Engineer: The target is a ParB/Sulfiredoxin domain-containing protein from Gammaproteobacteria, possibly a single domain of it: MRTDVKLVSIKDLYPHEETDPINFAVLLDKINQEGQWRIPLIIDRDTGIIMDGHHRYNVAAILGFSVVPCYEMSYLSEKVIILDWKTGAPFCYKRIIDYVKSGRVFPPKTTRHYFTEIFDAVRINLNELY

The starting binder is a nanobody: QVQLVESGGGVVQAGGSLRLSCAASGSFSRIKYMAWYRQAPGNVRRLVAAISAADGVTNYEDSVRGRFTISRDNAENTVSLQMNSLKPEDTAIYYCNVNFRGPGSSRIETSWGQGTQVTVSS

Where do they meet?

Analyst: With each chain numbered sequentially, not by an antibody scheme, the binder covers the target's helical residues Pro21, Phe24, Ala25, Leu28, Tyr57, Ala61 and Ile62. Its CDR3 loop also reaches target Tyr14 and Pro15, while binder Arg30, Lys32 and Arg101 form salt bridges with target Glu18. Every structure and outcome here is a model's prediction, not a laboratory measurement.

Engineer: We compare each step with the best design so far, the reference. What about aspartate in place of Asn99?

Analyst: Asn99, in CDR3, rests against target Ile62 and hydrogen-bonds to its backbone. The mutation is predicted to be severely damaging, with no reliable binding arrangement. Aspartate cannot donate a hydrogen bond as the amide can, which may explain the loss.

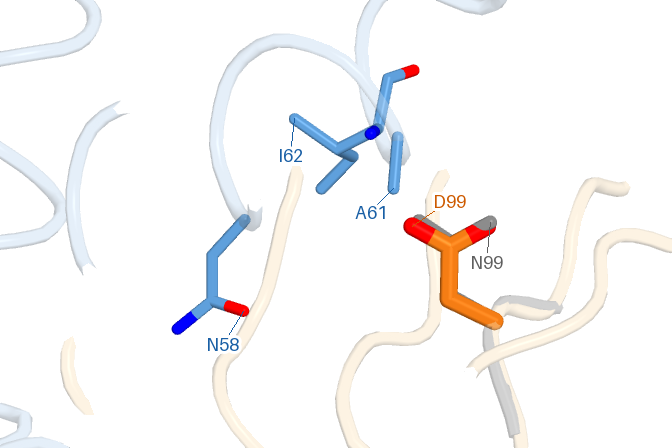
Aspartate (orange) in place of Asn99 (gray), overlaid on the reference pose, with target Asn58, Ala61 and Ile62 in blue. Here and below, any dashes link polar atoms that lie close in one sampled model; the text follows the consensus of the predictions, so the two can differ.

Engineer: And aspartate in place of Ser105?

Analyst: This CDR3 serine only grazes target Tyr14 and Gly103. Predicted affinity is far lower, and the binder's placement becomes uncertain. Such faint contacts don't explain so large an effect.

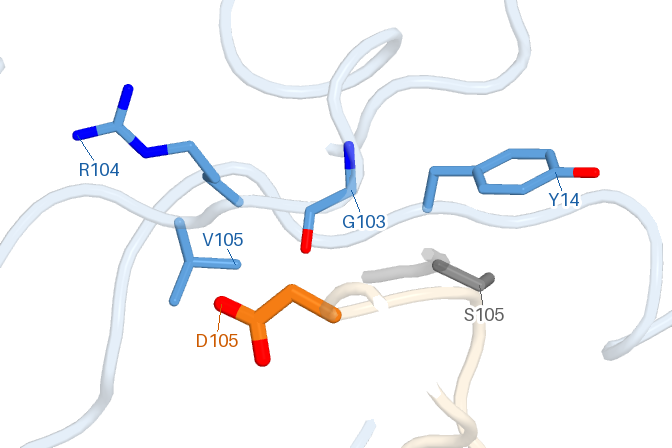
Aspartate in place of Ser105, overlaid on the reference pose near target Tyr14 and Gly103.

Engineer: What about lysine in place of Arg30, phenylalanine in place of Tyr33 and glutamate in place of Ser106?

Analyst: In CDR1, Arg30 pairs with target Glu18, and Tyr33 lies against target Phe24, Asn58 and Ile62, hydrogen-bonding to Asn58. In CDR3, Ser106 touches target Pro15 and hydrogen-bonds to its backbone. The result is a large predicted loss, without a dependable pose. Removing the hydroxyl groups may matter, but no single mutation can be blamed.

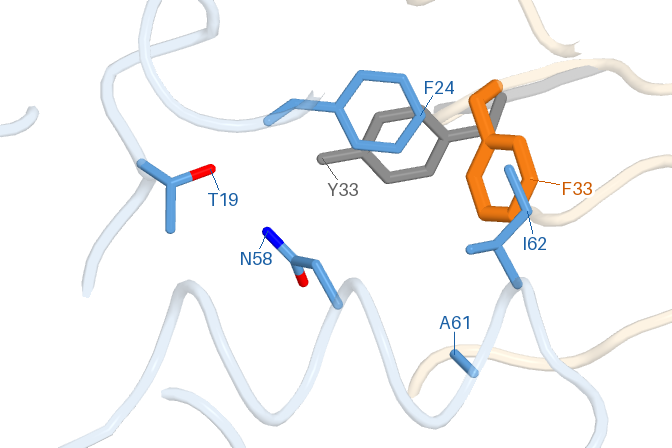
Phenylalanine in place of Tyr33, overlaid on the reference pose beside target Phe24, Asn58 and Ile62.

Engineer: Leucine in place of Lys32, with glycine in place of Ser106?

Analyst: Lys32, in CDR1, pairs with target Glu18, while Ser106 bonds to target Pro15. This variant is much less likely to bind, by the model, and has no clear placement. Neither new residue can make its predecessor's side-chain interaction, so either could be responsible.

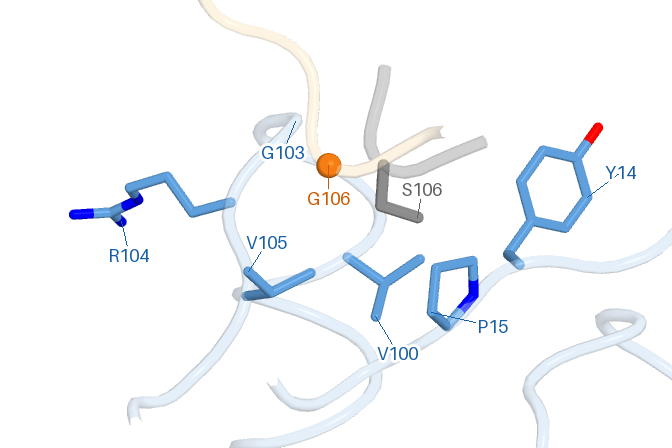
Glycine in place of Ser106, near target Tyr14, Pro15 and Val105.

Engineer: How does glutamine in place of Ser105 fare?

Analyst: That replaces the serine skimming target Tyr14 and Gly103. Predicted affinity is lower, though the drop is smaller than with aspartate, and the pose is uncertain. Glutamine is neutral, so charge alone seems unlikely to explain this position's sensitivity.

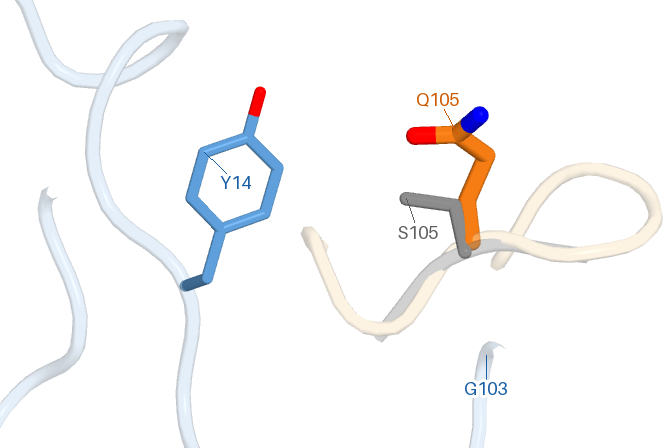
Glutamine in place of Ser105, beside target Tyr14 and Gly103.

Engineer: And serine in place of Arg30, with glycine in place of Ser105?

Analyst: Arg30 supplies a salt bridge to target Glu18, and Ser105 only light contacts. The pair is predicted to destabilize the complex greatly, leaving no trustworthy pose. The missing charge or a more flexible CDR3 could each contribute.

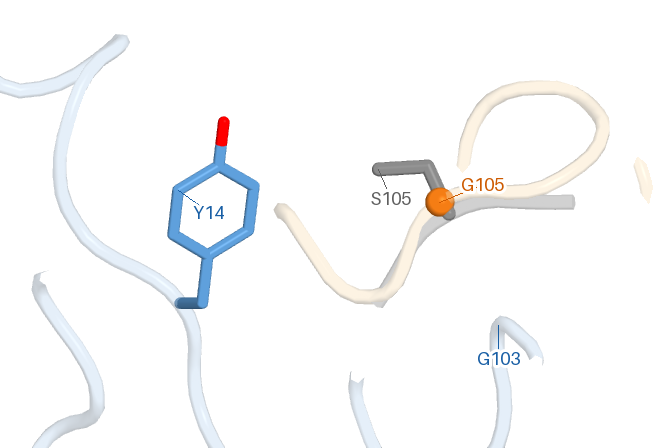
Glycine in place of Ser105, with target Tyr14 and Gly103.

Engineer: What does arginine in place of Ser106 do?

Analyst: Here the serine bonded to target Pro15 changes alone. It is a large predicted loss, and the model cannot place the binder confidently. A long, charged side chain probably cannot reproduce the small hydroxyl's close approach to the backbone.

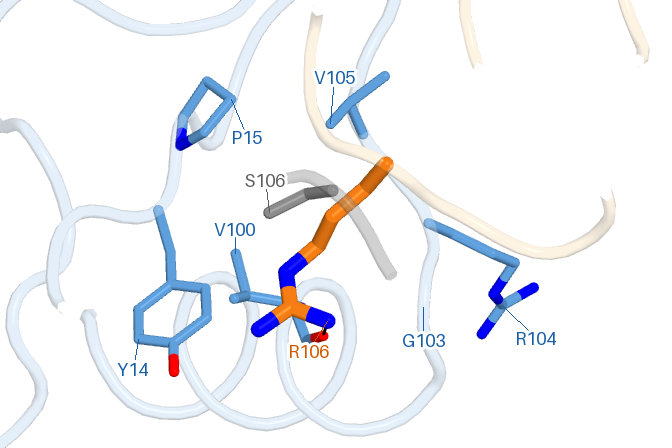
Arginine in place of Ser106, near target Pro15, Arg104 and Val105.

Engineer: What about leucine in place of Asn97?

Analyst: Asn97, at the base of CDR3, just brushes target Ile62. The mutation is predicted to be advantageous, and this design becomes the reference. Leucine's own contact remains faint, but elsewhere binder Tyr37 gains a hydrogen bond to the backbone of target Leu63, binder Ala50 meets target Ile62, and binder Arg65 forms a salt bridge with target Asp29. A nonpolar neighbor for Ile62 may help the surrounding surface settle.

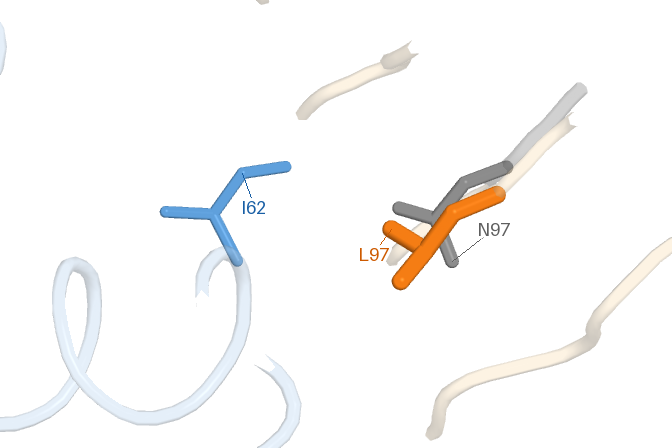
Leucine in place of Asn97, beside target Ile62.

Engineer: Histidine in place of Tyr33, with glutamate in place of Asp55?

Analyst: Tyr33 contacts target Phe24, Asn58 and Ile62, while Asp55, in CDR2, leans on target Pro21. Predicted affinity is higher, so both mutations join Leu97 in the reference. Glu55 still touches Pro21. His33 keeps Phe24 and Asn58, without the hydrogen bond or the Ile62 contact, and binder Tyr37 loses its hold on target Leu63. These contacts don't explain the gain, and neither mutation can take sole credit.

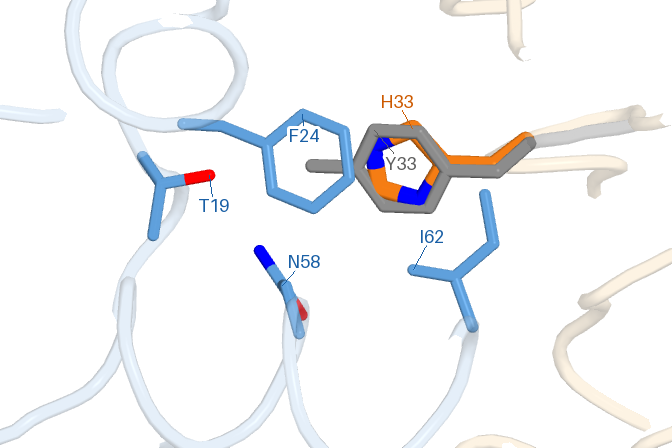
Histidine in place of Tyr33, among target Phe24, Asn58 and Ile62.

Engineer: How about threonine in place of Asn99 and methionine in place of Ser106?

Analyst: Asn99 now sits against target Ala61 and Ile62, bonding to the latter's backbone, and Ser106 still bonds to target Pro15. The step is predicted to be very damaging, with no settled pose. Methionine lacks a hydroxyl and threonine has less reach than asparagine, so both bonds may suffer.

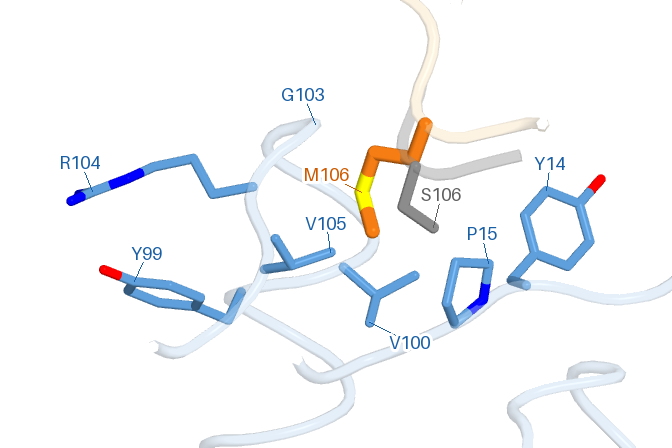
Methionine in place of Ser106, near target Tyr14, Pro15 and Val100.

Engineer: And aspartate in place of Glu55, tyrosine in place of Asn99 and lysine in place of Arg107?

Analyst: Glu55 touches target Pro21, Asn99 bonds to target Ile62, and Arg107, in CDR3, lies along target Lys11 and Tyr14. Predicted affinity is much lower, and the arrangement is unreliable. Earlier references accommodate Asp55, so I suspect the bulky tyrosine or the lysine, though their effects aren't separated.

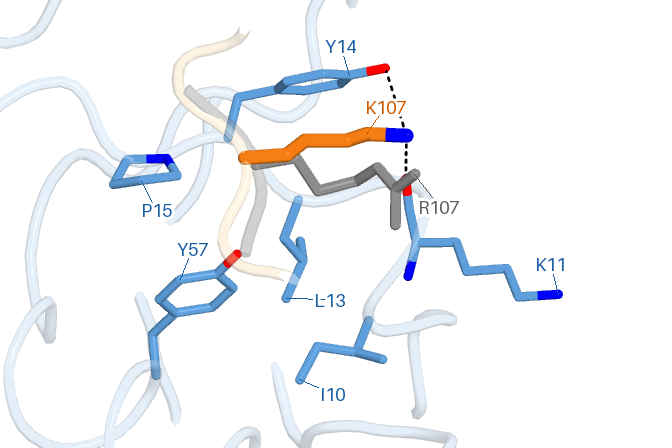
Lysine in place of Arg107, beside target Lys11 and Tyr14.

Engineer: What about valine in place of Ala35, tyrosine in place of Ser105 and aspartate in place of Ser106?

Analyst: Ala35, in CDR1, abuts target Ile62. Ser105 grazes target Tyr14 and Gly103, and Ser106 bonds to target Pro15. By the model, this design is far less likely to bind and has no convincing pose. All three side chains grow, so crowding is plausible, as is loss of the Ser106 hydrogen bond.

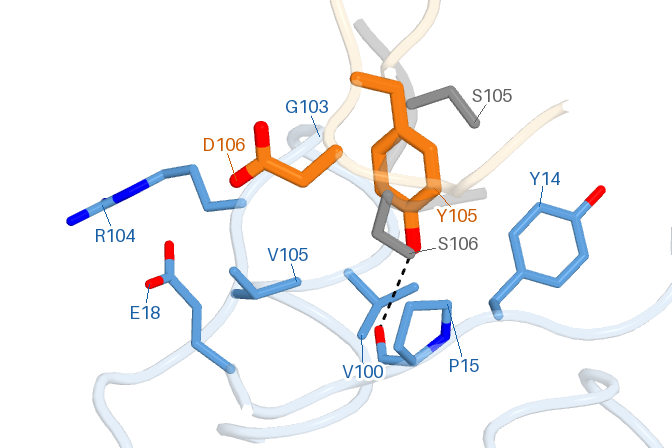
Aspartate in place of Ser106 and tyrosine in place of Ser105, near target Tyr14, Pro15 and Gly103.

Engineer: Tryptophan in place of Glu55?

Analyst: Glu55 rests on target Pro21. The mutation is predicted to destabilize the complex, so glutamate stays. Tryptophan touches the same proline and finds no new partner. The position may prefer a smaller or acidic side chain, but the contacts leave that open.

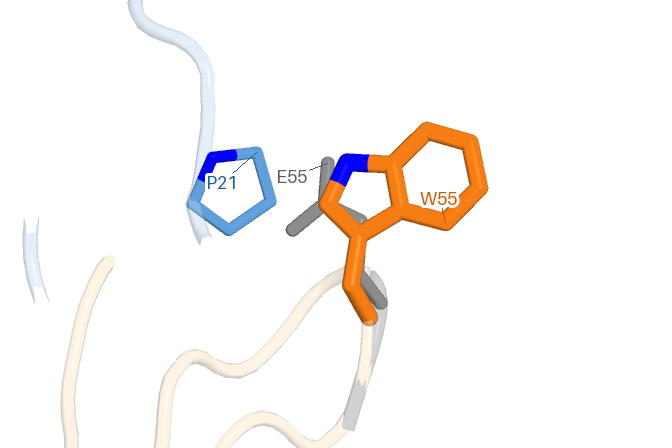
Tryptophan in place of Glu55, beside target Pro21.

Engineer: And asparagine in place of His33, isoleucine in place of Ser52 and leucine in place of Gly104?

Analyst: His33 contacts target Phe24 and Asn58. Ser52, in CDR2, hardly reaches target Pro21, and Gly104, in CDR3, skims target Lys101, Ser102 and Gly103. The step is a predicted gain, and all three enter the reference. Asn33 touches target Phe24 and Ile62, Ile52 nestles against target Pro21, Phe24 and Ala25, and Leu104 only brushes target Gly103. Binder Ala53 also meets Pro21, and binder Thr110 hydrogen-bonds to the backbone of target Ala61. Isoleucine covering a nonpolar patch is a plausible reason, though its contribution isn't isolated.

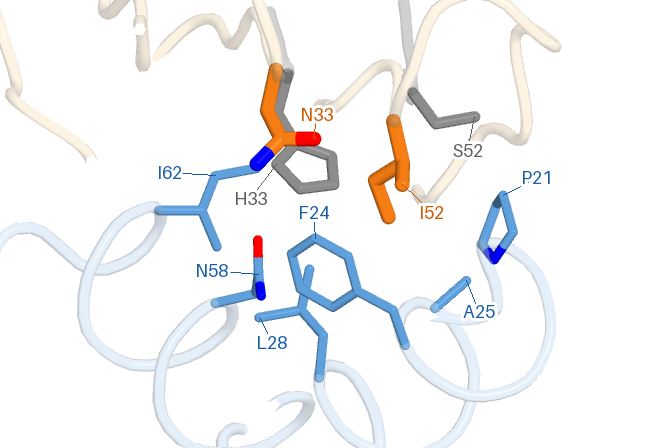
Asparagine in place of His33 and isoleucine in place of Ser52, with target Pro21, Phe24, Ala25 and Ile62.

Engineer: What about glycine in place of Ser106, by itself?

Analyst: Ser106 still hydrogen-bonds to the backbone of target Pro15. Predicted affinity is far lower, so the reference stands. Glycine merely grazes target Pro15, Gly103 and Val105, although binder Arg107 gains contact with target Leu13. Since both glycine and arginine do poorly alone, serine's small hydrogen-bonding side chain probably matters.

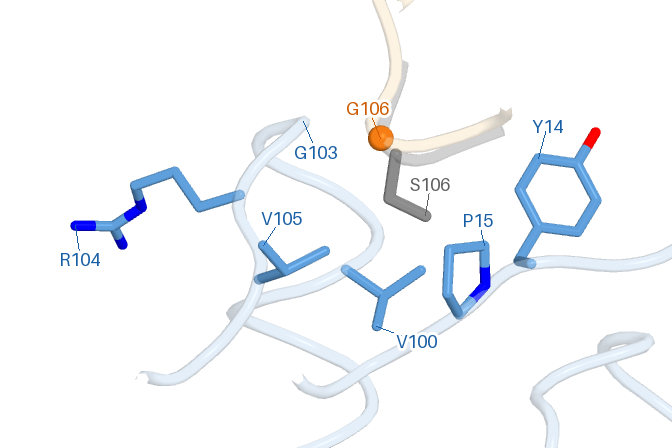
Glycine in place of Ser106, with target Pro15, Gly103 and Val105.

Engineer: Which design is best overall?

Analyst: The one carrying Asn33, Ile52, Glu55, Leu97 and Leu104, a large predicted gain over the start, with a confidently modelled interface: QVQLVESGGGVVQAGGSLRLSCAASGSFSRIKNMAWYRQAPGNVRRLVAAIIAAEGVTNYEDSVRGRFTISRDNAENTVSLQMNSLKPEDTAIYYCLVNFRGPLSSRIETSWGQGTQVTVSS

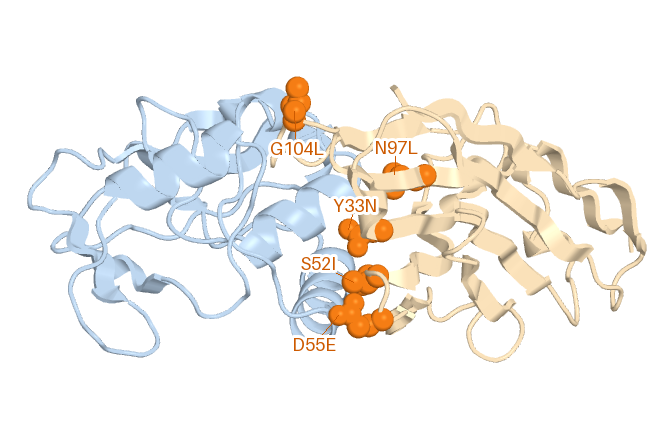
The whole final complex, with the target pale blue, the binder pale orange and side chains that differ from the start as orange spheres.

Engineer: So what does this target want from a binder?

Analyst: The predictions favor compact polar side chains that reach its backbone: binder Ser106 at target Pro15, and binder Asn99 at target Ala61 and Ile62. They also favor nonpolar cover for its helices, with binder Leu97 against Ile62 and, less certainly, binder Ile52 over target Pro21, Phe24 and Ala25. Binder position 33 apparently needs no aromatic ring. The best design retains binder Arg30 and Lys32 opposite target Glu18, and binder Arg107 along target Tyr14, though none is changed alone.

The model argues against replacing binder Ser106 or Asn99, putting aspartate or glutamine at binder position 105 despite its faint contacts, and placing tryptophan at binder position 55.